User: The target is a UspA domain-containing protein, of the universal stress protein family. Its site is an exposed strand flanked by helices and loops.

Target sequence: MTRHLLVPVDGSPLSKRALEFAFEEFDAVAIVAFHVLDPTDPGYSSPTDVTVKTEPPRGSDEWHERATEEEERIFDDARELASDYGGEFEAETAVGAPAREIVDYADENEIDHIVMGSHGRTGTTRLLLGSVAEMVVRRSPVSVTVVRD

Starting 64-residue minibinder: EFNLKLGEPIIVETKRGEIILSFEDDDGEKRYIVHLLNKKGLDIVSVFKDKEEAWEFFLKLVKR

The predicted pose of the binder on its target:
């Protein structure tokens, strides 16, 4: 059925549940844990610049340093989770709009199925699906599983 | 071969939860949906473009 899974990860609880579901329910040959660095995401802005009252420039050295630290934490958490299942994954990162990068990666690689959470790390509980998940489901070249709560 | 009709889902209750296979036609774009409502509160929605892939996935979930 499936050979290669793409599992977007961003450190959110639902992204971790998606990775767990992938290990539990798919007989995957390979899993790619995929993180998208979104340069428009204010969550990478430094909180130490509160005295300036302006947002740090997106794409700045400070932004990249924070993004790299978050990426490392996200993949470290994912590796710990994978070890609980005796599983492995390949870590991949892209820069850009999350939904677009997820769809493009699946289209350009040998991905058979996307397994993702319904909300990212800034998600809301009022939507059935977050905007990223909804766009991926609509645009994906392959089958998509969305984990909701 | 099975015939899945709009508005007539196939529903199977299992020890892990309710598993639903359904069909949608969104402006000519046909989608086959496998929905698992896990008793632990986990809600899974799998969307397939291929009927046979959806059927195989549905059966796999039912058998586990």
């Amino acid at each position: 059925m499936t050979r290669h899974l793409l599992v977007p990860v961003d450190g959110s609880p639902l992204s971790k549940r998606a990775l767990e579901f992938a290990f539990e329910e798919f007989d995957a040959v390979a899993i790619v844990a995929f993180h998208v660095l979104d340069p428009t995401d204010p969550g990478y802005s430094s909180p130490t610049d509160v005295t300036v009252k302006t947002e740090p420039p997106r794409g700045s050295d400070e932004w990249h340093e924070r993004a790299t630290e978050e990426e490392e934490r996200i993949f470290d958490d994912a590796r710990e989770l994978a070890s609980d299942y005796g599983g492995e994954f390949e870590a991949e990162t892209a820069v850009g709009a999350p939904a677009r990068e997820i769809v493009d990666y699946a289209d350009e690689n040998e991905i058979d199925h996307i397994v993702m959470g319904s909300h990212g790390r800034t998600g809301t509980t009022r939507l059935l699906l977050g905007s990223v998940a909804e766009m991926v489901v609509r645009r994906s070249p392959v089958s998509v599983t969305v984990v909701r709560d | 071969e099975f015939n899945l009709k709009l508005g007539e889902p196939i529903i199977v209750e299992t020890k892990r939860g309710e598993i639903i296979l359904s069909f949608e036609d969104d402006d000519g774009e046909k989608r086959y949906i496998v929905h698992l409502l896990n008793k632990k509160g986990l809600d899974i929605v799998s969307v397939f473009k291929d009927k046979e892939e959806a059927w195989e996935f549905f059966l796999k979930l039912v058998k586990r």

How do they meet?

Advisor: All structures and outcomes here are computed, with no experiment behind them. The binder's fourth strand pairs with the target's strand: binder Asp43, Val45 and Val47 make backbone hydrogen bonds to target Arg148, Val146 and Val144. Alongside, the binder's helix rests Phe57 on target Met1 and Phe26, while binder Arg16 and Arg64 form salt bridges with target Glu25.

User: Does the first step, Val45Tyr + Phe48Asn, make this a better binder?

Advisor: No, it is predicted to be no different. On the fourth strand, Tyr45 keeps the backbone bond but loses valine's packing on target Arg148. Asn48 gives up the ring's contact with target His113 and adds a hydrogen bond to Ser143, perhaps compensating. The starting sequence remains the working design.

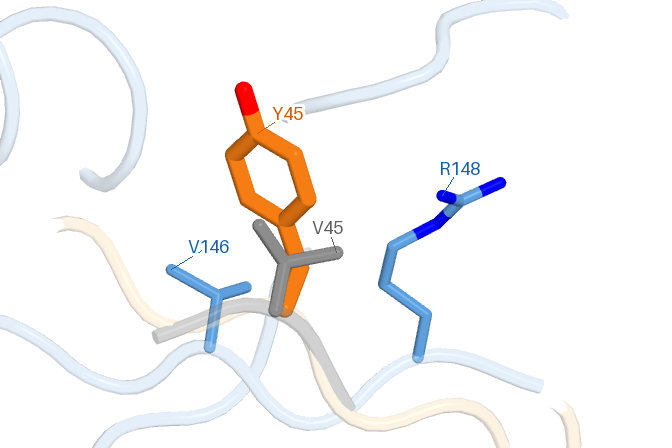
Val45Tyr beside target Val146 and Arg148, with the old side chain gray, the new one orange and target residues blue. Only one of the repeated predictions is pictured each time, with dashes for its possible hydrogen bonds; a bond that most other predictions lack is treated as absent in the text.

User: Does Ser46Asp + Glu56Asp + Phe57Trp weaken the interaction?

Advisor: Yes, the modelled interaction weakens, so the changes are dropped. On the strand, Asp46 still bonds to target Thr145, but helix residues Asp56 and Trp57 make no lasting contact, giving up the packing on target Met1 and Phe26. The binder shifts, and its Phe48 leaves target His113 and Ser143.

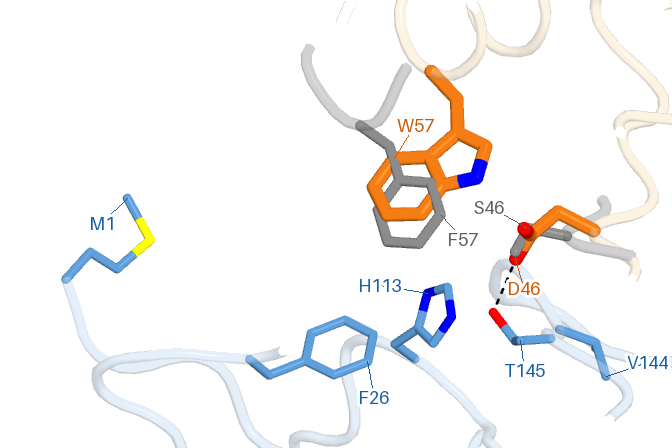
Ser46Asp + Phe57Trp near target Met1, Phe26 and Thr145.

User: Does Lys40Asp + Val45Ile sacrifice binding strength?

Advisor: No, predicted strength improves, and this becomes the working design. Loop position 40 stays off the target. Ile45 keeps valine's contacts with target Val146 and Arg148, and binder Leu42 now reaches target Arg17. Isoleucine suits strands and offers more nonpolar surface, which may help, though neither change is tested alone.

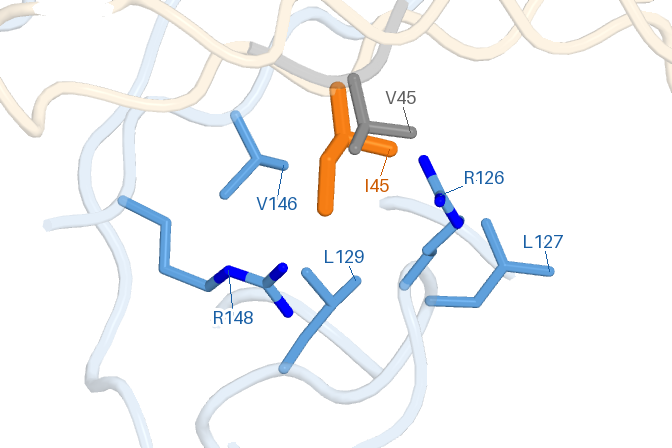
Val45Ile among target Leu127, Leu129, Val146 and Arg148.

User: Is Arg16Tyr a gain, a loss or neutral for binding?

Advisor: Neutral, as computed, and it is not kept. This binder loop loses its salt bridge to target Glu25, and binder Arg64 loses a bond to the backbone of target Glu24. Both appear dispensable here.

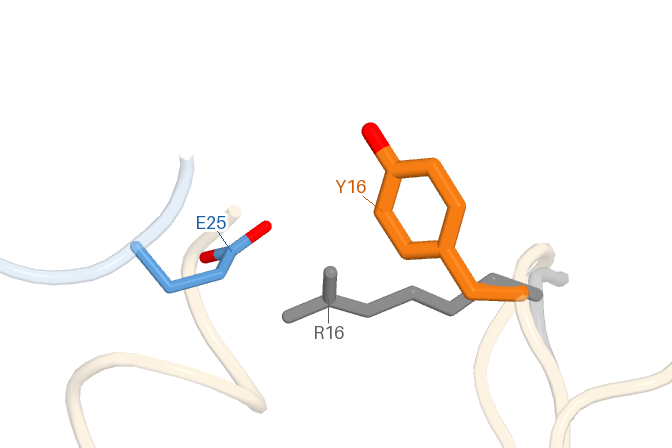
Arg16Tyr beside target Glu25.

User: Does Ile20Tyr + Ile45Thr improve the binder?

Advisor: No, it is predicted to be worse, so both isoleucines stay. Position 20, on the second strand, has no stable target contact either way. Thr45 keeps the backbone bond but stops packing on target Arg148. Tyr45 loses that packing too without a net penalty, so threonine's polarity or the larger residue at 20 may matter more.

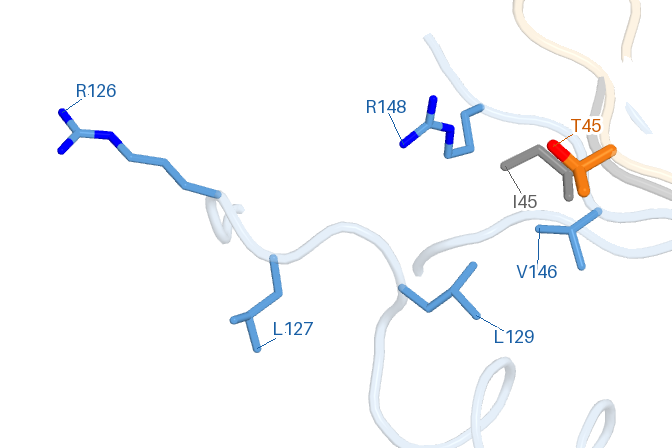
Ile45Thr among target Leu127, Leu129, Val146 and Arg148.

User: Does Ser46Glu + Phe57Met loosen the interaction?

Advisor: Yes, severely in the prediction, and the pair is discarded. In the working design, Ser46 bonds to target Thr145 and Phe57 lies against target Phe21 and Phe26. The variant cannot be placed reliably on the target, so there are no new contacts to interpret.

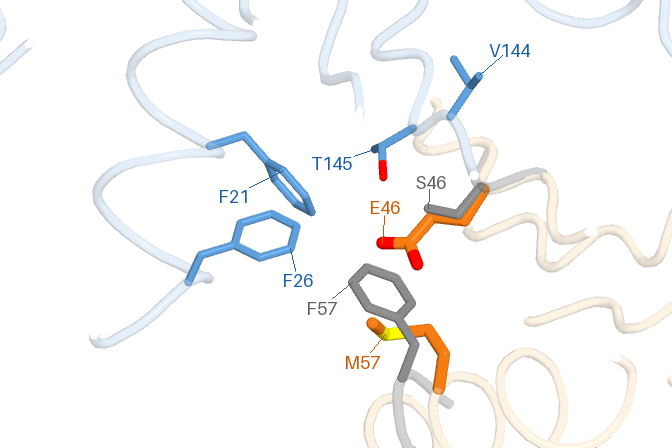
Ser46Glu + Phe57Met with target Phe21, Phe26 and Thr145.

User: Does Arg31Asp + Gly41Asp + Ser46Asn cost binding strength?

Advisor: Yes, a great deal of predicted strength, so none is kept. Third-strand position 31 loses a glancing contact with target Val137. On the fourth strand, Asp41 grazes target Arg148 and Asp149, while Asn46 preserves serine's contacts with target Thr145. Binder Lys49 loses its bond to target Ser140. These modest differences leave the size of the loss unexplained.

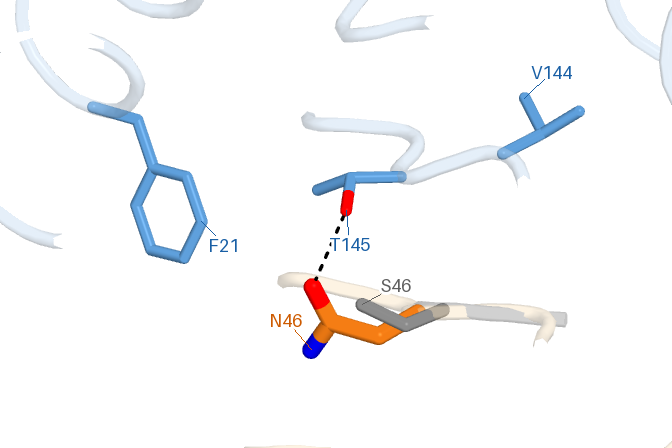
Ser46Asn near target Phe21, Val144 and Thr145.

User: How would you label Lys60His: gain, loss or neutral?

Advisor: A predicted gain, and it joins the working design. From the helix, lysine bonds only to the backbone of target Glu25, whereas histidine bonds to its side chain too. That closer polar match may outweigh the loss of the salt bridge between binder Asp43 and target Arg148.

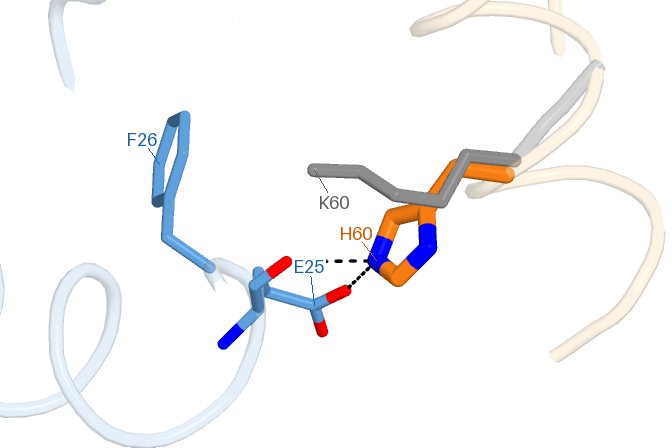
Lys60His beside target Glu25 and Phe26.

User: Does Asp43Lys + Glu53Tyr + Leu61Phe make a better binder?

Advisor: No, expected binding is about the same, and the working design stands. On the helix, Tyr53 trades a salt bridge with target Arg3 for packing on Arg3, His113 and Ser143, and Phe61 settles against target Phe21 and Glu25. On the strand, Lys43 puts positive charge beside target Arg148. Added packing and repulsion may cancel.

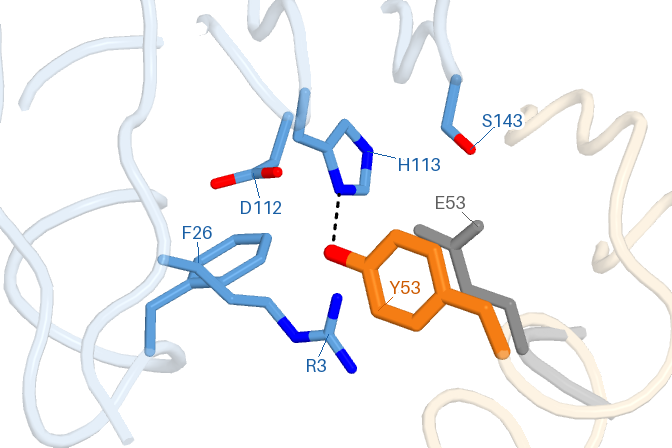
Glu53Tyr among target Arg3, His113 and Ser143.

User: Does Phe57Leu weaken the interaction?

Advisor: Yes, the computed interaction is far weaker, so Phe57 stays. Its ring reaches from the helix to target Phe21 and Phe26, whereas leucine holds no lasting contact. This isolated change suggests that the aromatic patch needs the ring's reach and shape as well as its hydrophobicity.

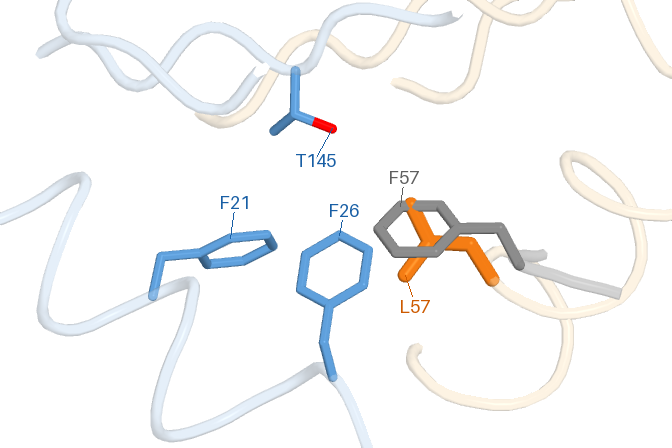
Phe57Leu facing target Phe21, Phe26 and Thr145.

User: Does His35Arg give up binding strength?

Advisor: No, predicted strength is preserved, though the change is not adopted. On the third strand, histidine only brushes target Arg148, and arginine brings a like charge close to it. Binder Asp43 regains its salt bridge to that residue while binder Leu42 loses contact with it, possibly an even trade.

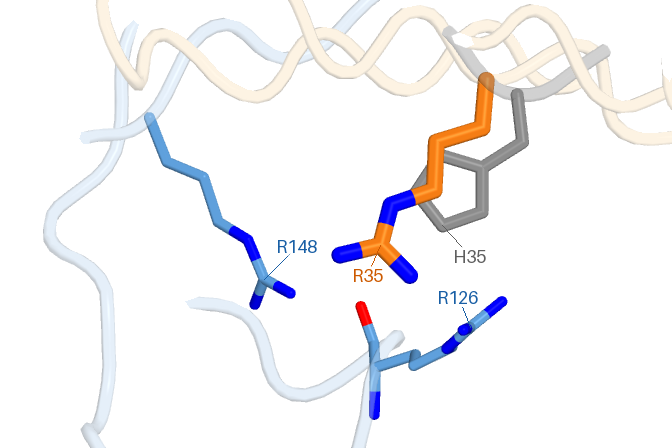
His35Arg near target Arg126 and Arg148.

User: Gain, loss or neutral for Leu21Ile?

Advisor: Neutral by prediction, and Leu21 remains. Neither side chain engages the target from this second-strand position, so a swap between similar hydrophobic residues plausibly leaves the interface alone.

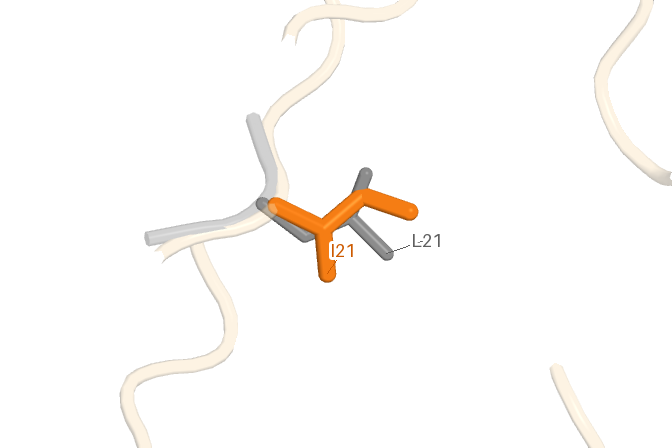
Leu21Ile, with no target residue near enough to draw.

User: Is the binder better with Pro9Lys + Ile19Val + Asp27Tyr?

Advisor: Yes, it is predicted to be better, and all three carry forward. Positions 9 and 19, on the first two strands, stay off the target. In a loop, Tyr27 packs against target Arg138, which aspartate does not engage. Binder Arg31 also bonds to that arginine's backbone, and binder Asp43 recovers its salt bridge. Aromatic rings sit well against arginine, making tyrosine a plausible but unproven contributor.

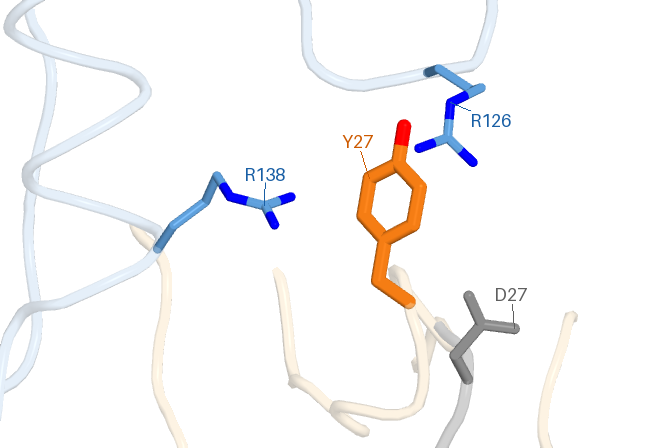
Asp27Tyr near target Arg126 and Arg138, with the old binder laid onto the new pose.

User: Is the interaction weaker with Glu24Phe + Asp43Ser?

Advisor: Yes, much weaker in the model, so both are dropped. Binder position 24, on the second strand, makes no stable contact before or after. Ser43 keeps the backbone bond to target Arg148 but cannot form the salt bridge, and binder Leu42 slips off target Leu14 and Arg148. Earlier steps tolerate that bridge's absence, so it is unlikely to be the whole explanation.

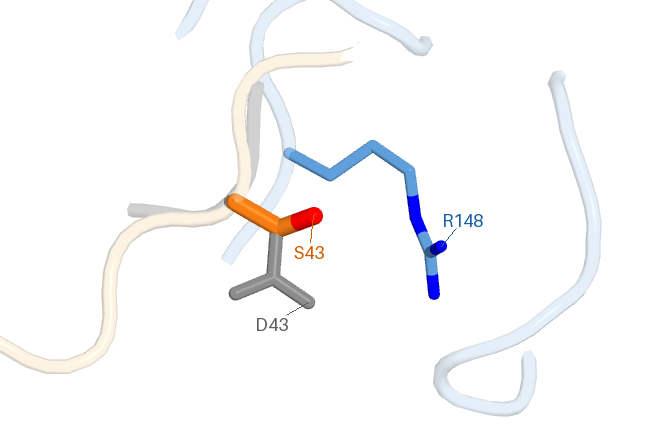
Asp43Ser beside target Arg148.

User: Does Val47Ile + Phe57Lys sacrifice strength?

Advisor: Yes, predicted strength falls sharply, and neither is kept. On the strand, Ile47 retains valine's contacts with target Val137 and Val144. Lys57 still touches target Phe26 and bonds to the Glu25 backbone, but leaves Phe21, while binder Leu42 loses much of its packing. Given Phe57Leu, the missing ring is the likelier cause.

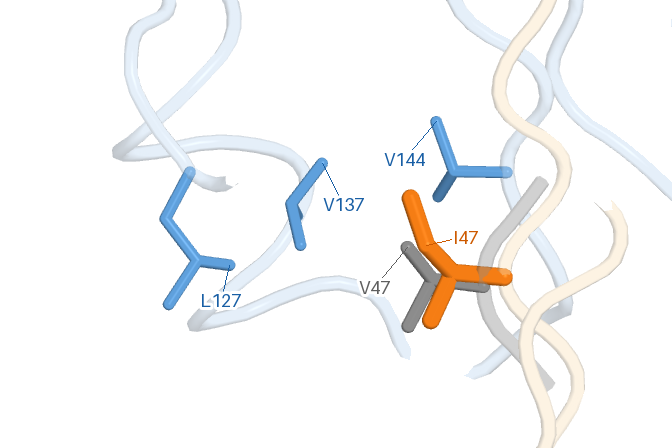
Val47Ile among target Leu127, Val137 and Val144.

User: Which label fits Leu42Arg: gain, loss or neutral?

Advisor: A large predicted loss, so Leu42 stays. From the fourth strand, leucine nestles among target Leu14, Arg17, Val147, Arg148 and Asp149. Arginine exchanges all of that for a salt bridge with target Glu24, apparently a poor substitute for a snug nonpolar fit.

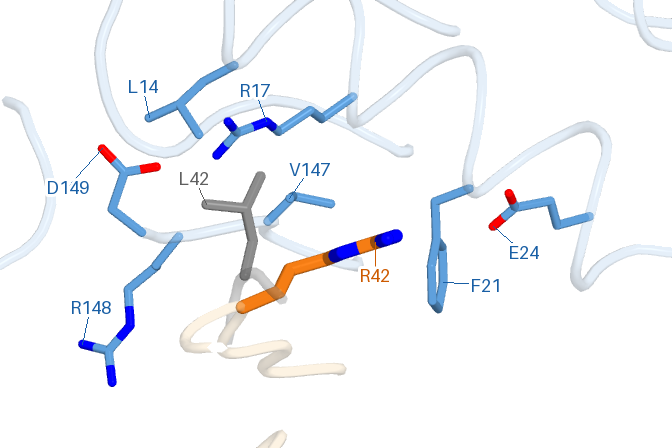
Leu42Arg among target Leu14, Arg17, Glu24, Val147 and Arg148.

User: Does Arg16Trp make it a better binder?

Advisor: No, a worse one by prediction, and Arg16 remains. Tryptophan loses the loop's salt bridge to target Glu25 and finds no replacement. Tyrosine does the same harmlessly in an earlier design, so the cost may lie in tryptophan's bulk or in binder Leu42 drifting from target Leu14 and Arg148.

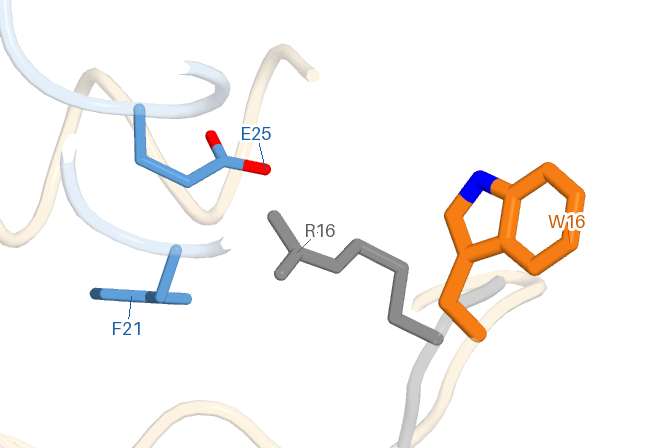
Arg16Trp near target Phe21 and Glu25.

User: Does Asp26Leu + Leu36Phe weaken the interaction?

Advisor: No, the modelled interaction tightens, and both enter the working design. On the second strand, Leu26 trades a salt bridge with target Arg126 for a light touch on Val137. On the third, Phe36 newly grazes target Phe21. Binder Tyr27 spreads onto target Glu134 and Val137, which may outweigh contacts lost by binder Arg31 and Leu42. The two changes' effects cannot be separated.

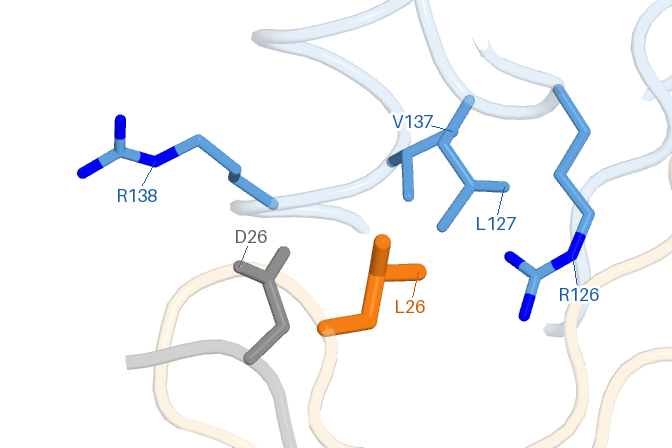
Asp26Leu near target Arg126, Val137 and Arg138.

User: Does Lys9Arg + Phe48Arg + Arg64Tyr cost strength?

Advisor: Yes, expected strength drops steeply, and the set is rejected. Position 9 remains off the target. On the strand, Arg48 replaces ring packing on target His113 with a hydrogen bond. At the binder's tail, Tyr64 loses arginine's bonds to target Glu24 and Glu25. Asn48 is tolerated earlier, so the tail or a new charge at 48 may matter more than the lost ring.

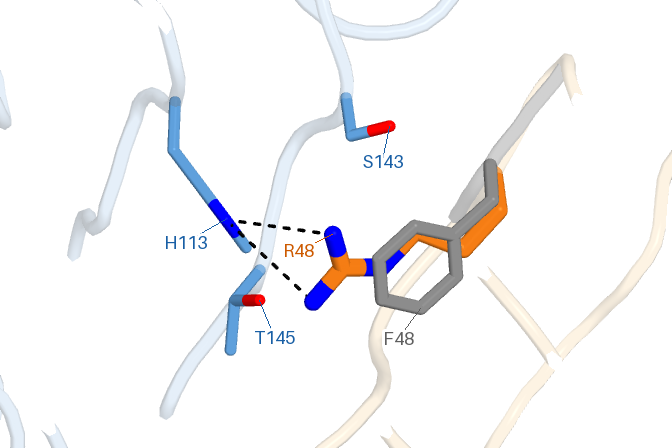
Phe48Arg beside target His113, Ser143 and Thr145.

User: Which design comes out best overall?

Advisor: The one carrying Pro9Lys + Ile19Val + Asp26Leu + Asp27Tyr + Leu36Phe + Lys40Asp + Val45Ile + Lys60His. It is predicted to bind far better than the start, with a confidently modelled interface.

Final sequence: EFNLKLGEKIIVETKRGEVILSFEDLYGEKRYIVHFLNKDGLDIISVFKDKEEAWEFFLHLVKR

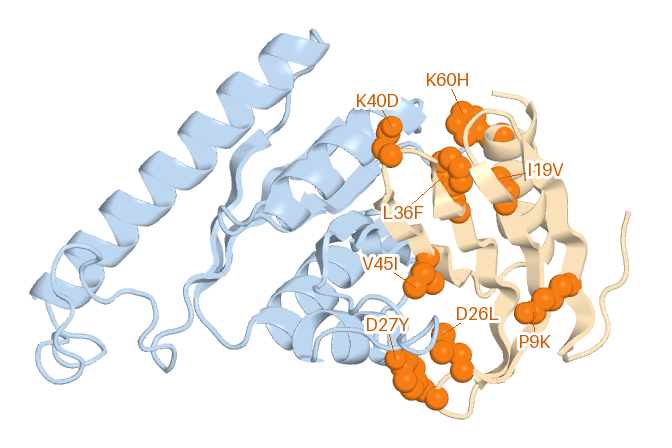
The whole final complex, with the target pale blue, the binder pale orange and side chains that differ from the start as orange spheres.

User: What does this target want from a binder?

Advisor: The predictions favor a strand that pairs with target Val144, Val146 and Arg148 and carries nonpolar side chains: Leu42 against target Arg17 and Val147, Ile44 against Phe21, Ile45 against Arg148 and Val47 against Val137. Binder Asp43 complements target Arg148, and the small, polar Ser46 bonds to target Thr145. Every replacement of that serine fares worse, though always alongside other changes.

On the binder's helix, they favor phenylalanine at 57 for target Phe21 and Phe26, and histidine at 60 for hydrogen bonds to target Glu25, with binder Arg64 supplying positive charge nearby. An aromatic residue at binder position 27 appears to extend the interface over target Glu134, Val137 and Arg138.

They disfavor arginine at binder position 42, tryptophan at 16 and every tested variant lacking Phe57. Individual salt bridges often come and go at little predicted cost, so close packing should not be traded away to gain one.